A minibinder against a bacterial alpha/beta fold hydrolase

The binder covered a largely hydrophobic surface of a bacterial alpha/beta fold hydrolase, formed by short helices and the loops between them. Leucines, isoleucines, prolines and a phenylalanine made up most of this patch, with a serine and an arginine among its few polar groups.

The target sequence was: MSLASNFESGITIPGTSSHFLDPTEPGGRGHGRLRYITGGTGAPLVLLHTVRTQAEHFRHLIPLVEDRYTVYALDLPGMGYSQIVSGASYGEPVMREAVKKFIARLDLRDLTLLGESMGAVLALTTAADLPDRVRGVLAINPYDYAGGIMRSSLLARFIITGVLAPSIGPILAGLEPKPIMRAVLCGGLVDKTALREDYLDELLRVGRRPGYPTVARSVYASLPTFIAARSRYPEVKAWVRLIYGEKDWSRTLDRQANKQLIPTAKFTQVPSAGHFIVLERPDVPANLLR

The starting binder, 93 residues long, was: MSKEEEFVDVYMKIMEVIAKNPGSKKAIVLAKLLKALFNGEDVDEELVEEVKEVYKEADPDDRELFRRIVKMIKAKRNSEKVRKLLEFLERNS

The binder met the target through its first two helices and their connecting loop. All complexes were modeled, and the binding outcomes were predicted from them rather than measured. Each mutant was compared with its parent, the best design up to that point.

The first mutant carried Phe7→Thr in binder helix 1, where the ring had rested on target Pro177 and Ile180. Predicted affinity was essentially unchanged, and the parent stayed. Threonine only grazed Ile180, and binder Phe38 lost contact with target Glu176, which suggested that these contacts contributed little.

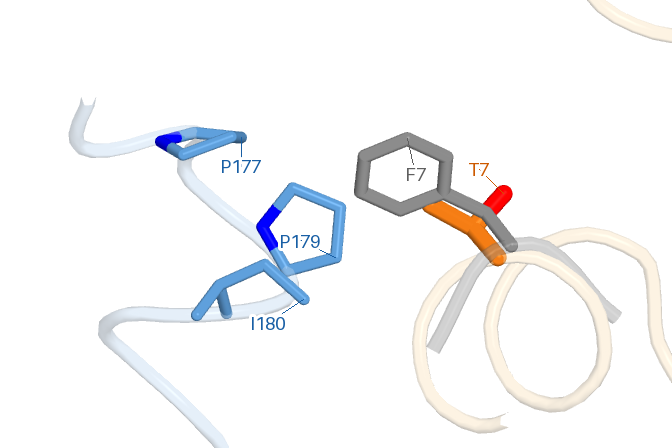
Binder Phe7→Thr, with the old side chain in gray, the new one in orange, and target Pro177, Pro179 and Ile180 in blue. Only one of the repeated predictions is pictured each time, with dashes for its possible hydrogen bonds; some don't hold up in repeat predictions, and the text doesn't count them.

Lys81→Arg altered a residue in binder helix 5 that had no lasting contact with the target. The mutant ranked alongside the parent and was set aside. Arginine kept the positive charge and made no lasting contact either.

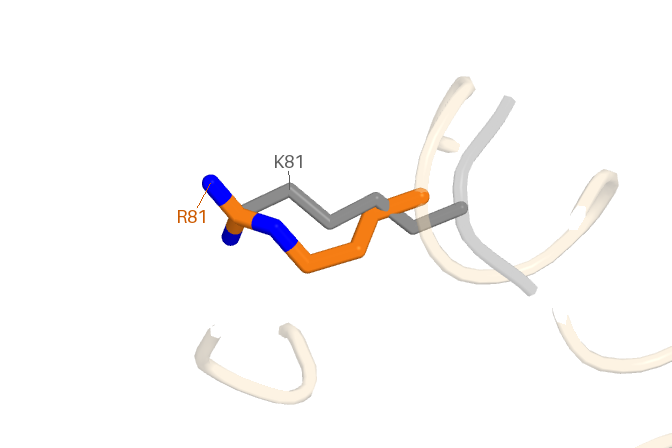
Binder Lys81→Arg, with no target residue near enough to show.

In binder helix 2, Phe38→His replaced a ring that lay against the target loop at Leu175, Glu176 and Pro177. The edit was predicted to improve binding, and this mutant became the parent. Histidine retained Leu175 and Pro177 but not Glu176, while binder Ile28 left target Ile168. A smaller ring may have fitted this loop more comfortably, although the contacts alone did not explain the gain.

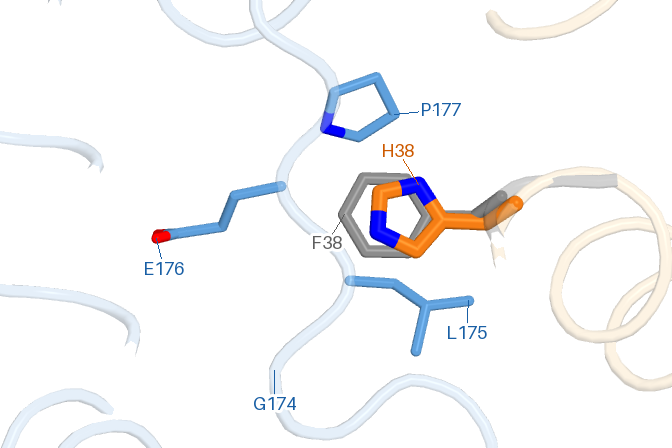
Binder Phe38→His beside target Gly174, Leu175, Glu176 and Pro177.

Glu16→Asp shortened a side chain in binder helix 1 that leaned on target Phe158. Predicted affinity was lower, so glutamate stayed. Aspartate still touched Phe158, and binder Met12 and Ile28 picked up target Leu154 and Ile168, respectively. However, binder Met15 lost target Ile159, binder Ala19 lost target Thr161, and the backbone hydrogen bond from binder Pro22 to target Ser167 disappeared. Aspartate is a poor helix former and may have changed how the helix sat.

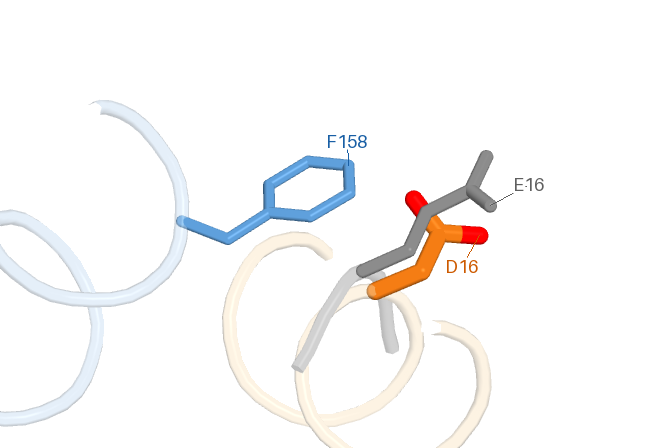
Binder Glu16→Asp next to target Phe158.

Glu16→Gln took the charge off the same neighbor of target Phe158 while preserving its length. By the score it was equivalent to the parent, which was retained. Glutamine also lay against Phe158, so the charge appeared dispensable.

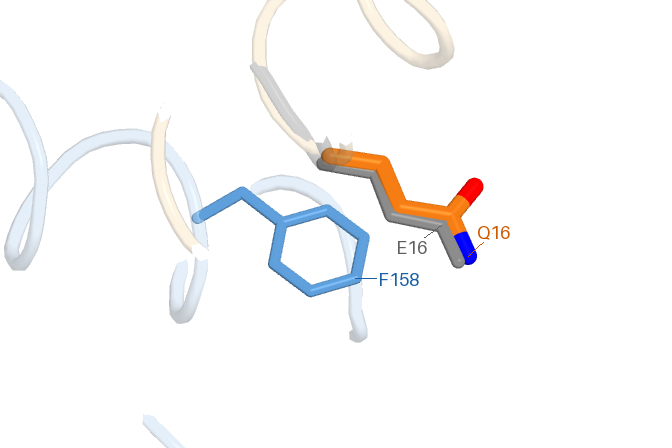
Binder Glu16→Gln next to target Phe158.

The next mutant combined Met12→Phe with Glu16→Gln in binder helix 1. In the parent, the methionine touched target Leu155 and the glutamate touched target Phe158. The pair ranked higher, and both edits were carried forward. Phe12 spanned target Leu154, Leu155 and Phe158, Gln16 remained on Phe158, and binder Ile18 gained target Leu172. Because Glu16→Gln alone had been neutral, the benefit probably came from the broad phenyl ring covering more hydrophobic surface.

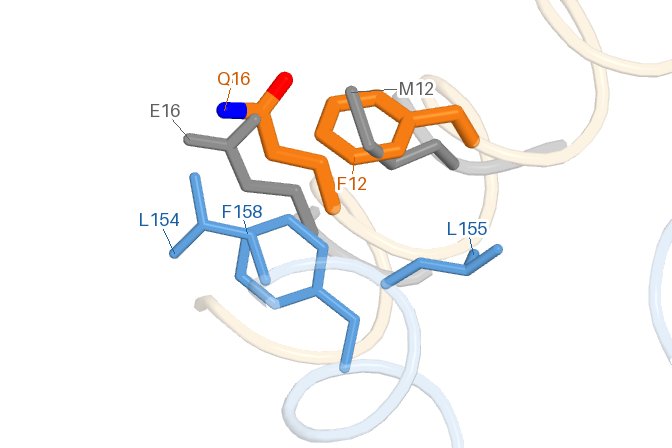
Binder Met12→Phe and Glu16→Gln with target Leu154, Leu155 and Phe158.

Lys56→Arg changed a position in binder helix 3 that did not engage the target. Predicted binding held level, and the edit was dropped. Arginine also stayed out of the interface, which probably explained the lack of effect.

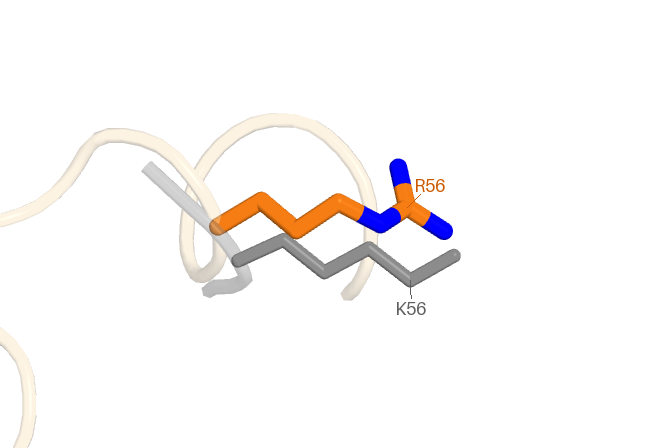
Binder Lys56→Arg, with no target residue close enough to appear.

Gln16→Phe put an aromatic ring in place of the binder amide beside target Phe158. It was expected neither to help nor to hurt, and glutamine remained. The new ring touched Phe158 and nothing else. Two aromatic rings can pack favorably, but this pairing apparently offered no more than glutamine had.

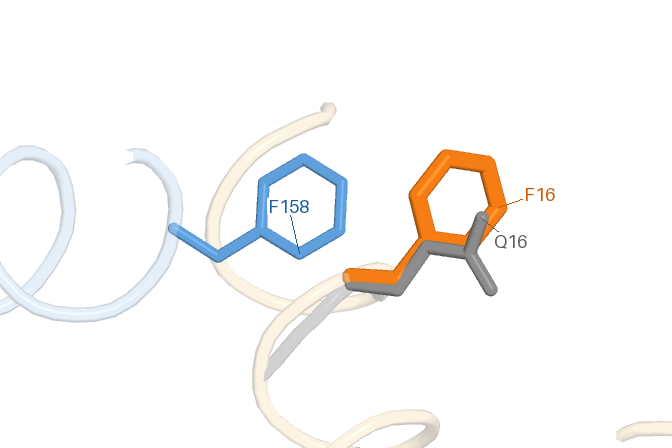
Binder Gln16→Phe alongside target Phe158.

Phe7→Tyr added a hydroxyl to the binder ring lying on target Pro177 and Ile180. This mutant was inferior by the score and was discarded. Tyrosine kept Pro177 and lost Ile180. Since threonine had given up most of that packing without penalty, the cost more likely came from accommodating a longer ring with a polar tip.

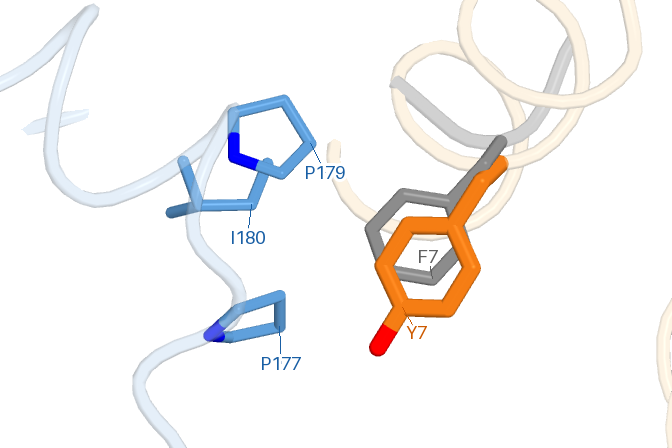
Binder Phe7→Tyr near target Pro177, Pro179 and Ile180.

With His38→Leu, an aliphatic side chain replaced the binder histidine on target Leu175 and Pro177. The ranking hardly moved, so histidine was kept. Leucine held both contacts. Binder Ile28, Lys32 and Leu34 gained target Ser167, Ile171 and Leu172, respectively, while binder Ile18 lost Leu172. Histidine and leucine are both smaller than phenylalanine, so size may have mattered more here than polarity.

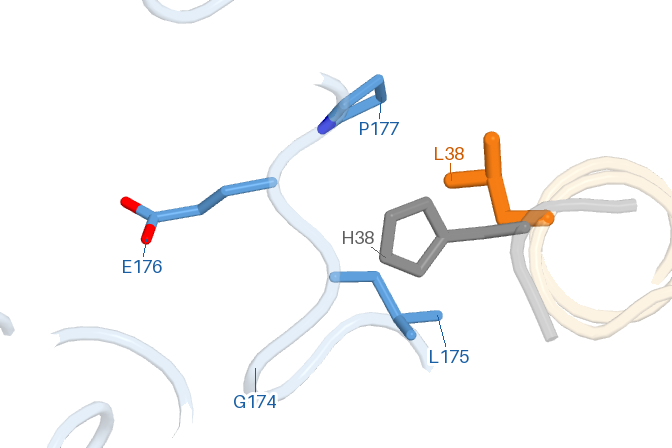
Binder His38→Leu beside target Gly174, Leu175, Glu176 and Pro177.

Phe7→Asp exchanged the binder ring on target Pro177 and Ile180 for a short acid. Predicted affinity was about that of the parent, which stayed in place. Aspartate made no persistent target contact, although binder His38 gained target Glu176. As with threonine, the ring's packing seemed expendable.

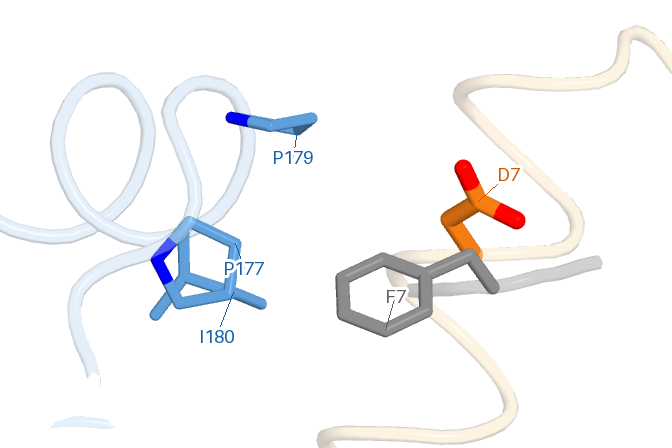
Binder Phe7→Asp near target Pro177, Pro179 and Ile180.

Phe12→Leu reduced the binder side chain that spanned target Leu154, Leu155 and Phe158. The edit was predicted to impair binding and was not kept. Leucine reached only Leu155 and Phe158, and binder Ile18 lost target Leu172. New contacts from binder Ile28 to target Ser167 and from binder Lys32 to target Ile171 apparently did not make up for the reduced coverage.

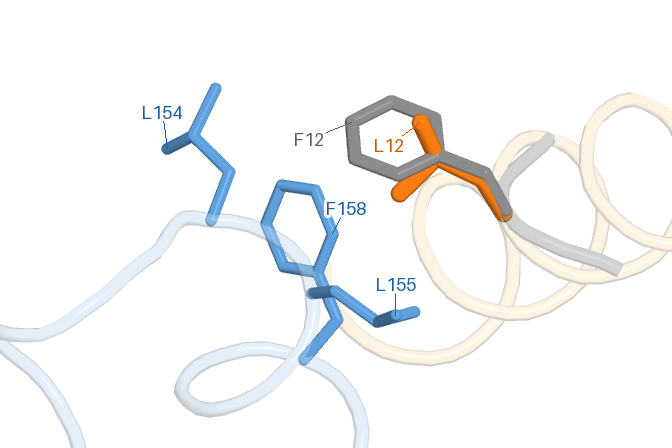
Binder Phe12→Leu with target Leu154, Leu155 and Phe158.

In the loop between binder helices 1 and 2, Gly23→Glu added a side chain where glycine had only brushed target Ser167. The mutant was superior by the score and became the parent. Glutamate lay against Ser167 and hydrogen bonded to both its backbone and its side chain. A carboxylate can accept bonds from a backbone amide and a hydroxyl together, and this probably tied the binder loop to the target loop.

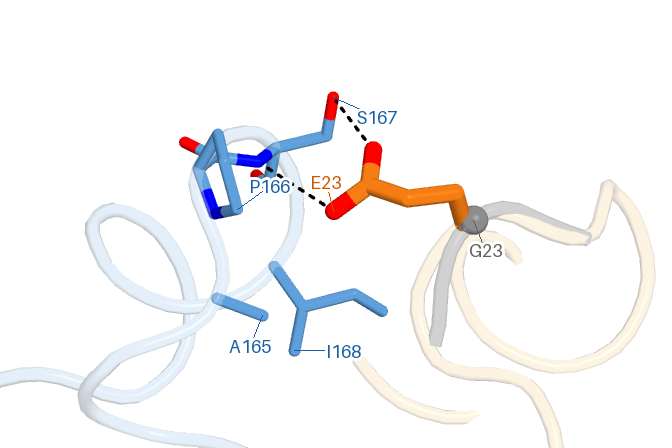
Binder Gly23→Glu by target Ala165, Pro166, Ser167 and Ile168.

Lys32→Tyr changed a residue in binder helix 2 that made only glancing contact with target Ile171. Predicted affinity was higher, and the edit was carried forward. Tyrosine settled against Ile171, while neighboring binder Ala31 lost its contacts with target Ile171 and Leu172. The flat ring probably covered the branched isoleucine better than a flexible, charged lysine could.

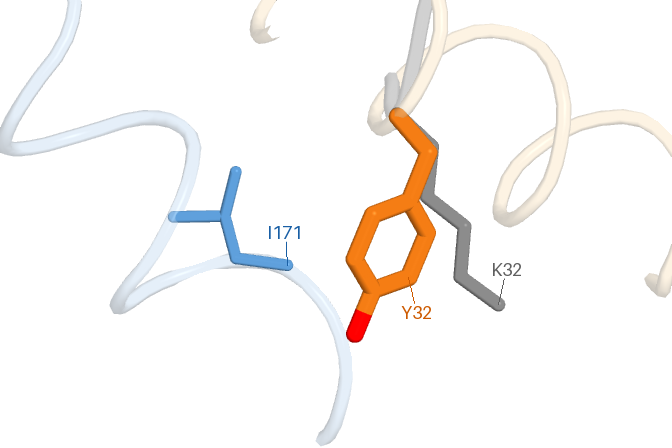
Binder Lys32→Tyr next to target Ile171.

Phe12→Leu was then made in this newer parent, where the ring still touched target Leu154, Leu155 and Phe158. The mutant ranked lower, and phenylalanine stayed. Leucine again missed Leu154, this time with no contact changes elsewhere, strengthening the inference that the ring's reach mattered.

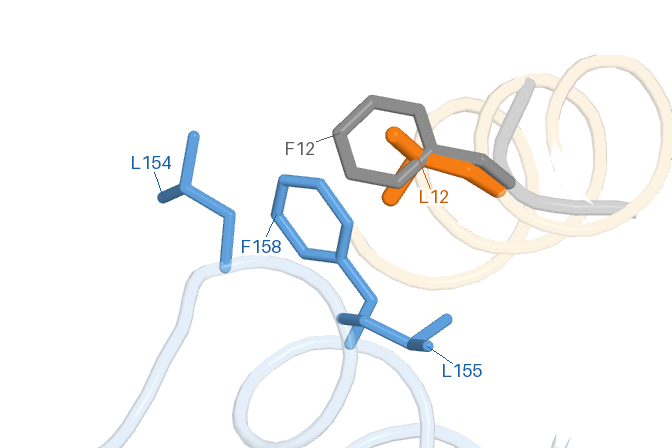
Binder Phe12→Leu among target Leu154, Leu155 and Phe158.

Tyr11→Ile replaced a residue in binder helix 1 that bridged target Leu155, Ile159, Pro177 and Ile180. The edit was expected to hurt binding severely and was rejected. Isoleucine retained only Ile180. Binder Ala31 regained target Ile171 and Leu172, while binder Ile18 lost Leu172. The short, branched side chain probably could not fill the space between the two stretches of target that tyrosine had spanned.

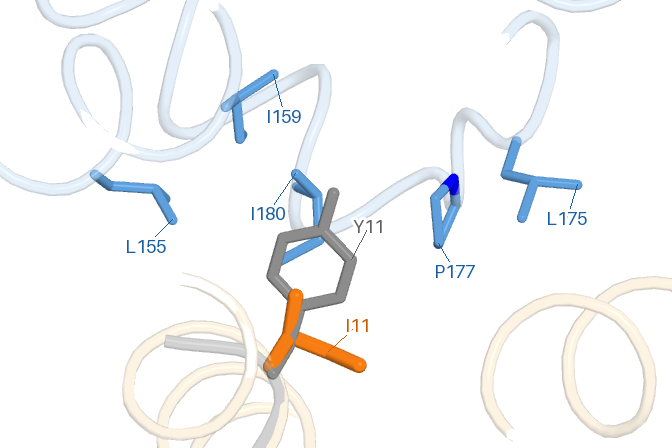
Binder Tyr11→Ile with target Leu155, Ile159, Leu175, Pro177 and Ile180.

The best design overall carried Met12→Phe, Glu16→Gln, Gly23→Glu, Lys32→Tyr and Phe38→His. It ranked far higher than the starting binder, and its interface was predicted with confidence.

Its sequence was: MSKEEEFVDVYFKIMQVIAKNPESKKAIVLAYLLKALHNGEDVDEELVEEVKEVYKEADPDDRELFRRIVKMIKAKRNSEKVRKLLEFLERNS

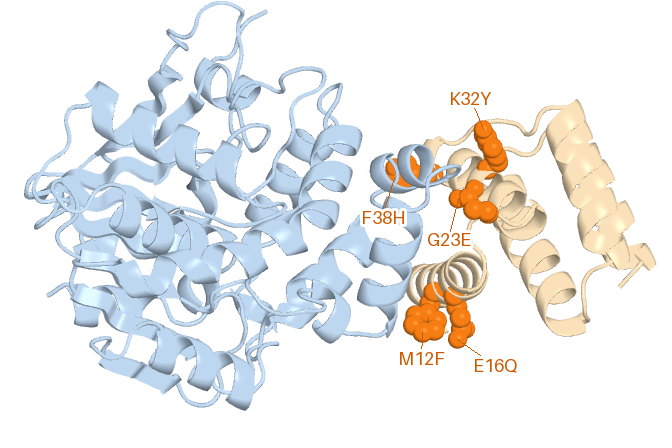
The whole final complex, with the target in pale blue, the binder in pale orange, and the side chains that differ from the start as orange spheres.

Taken together, the predictions favored large aromatic side chains on binder helix 1, with Tyr11 bridging target Leu155, Ile159, Pro177 and Ile180, and Phe12 covering target Leu154, Leu155 and Phe158. They also favored a hydrogen bond acceptor at binder position 23 for target Ser167, a tyrosine at position 32 over target Ile171, and a medium-sized histidine or leucine at position 38. Binder Met15 and Ile18 added hydrophobic packing, and binder Glu4 formed a salt bridge with target Arg182, but none of these three was varied.

Binder position 16 accepted glutamate, glutamine or phenylalanine, position 7 tolerated small polar residues, and swapping lysine for arginine away from the interface made no evident difference. The choices to avoid, by these predictions, were tyrosine at position 7, aspartate at 16, leucine in place of the ring at 12 and, above all, a short branched side chain such as isoleucine at 11.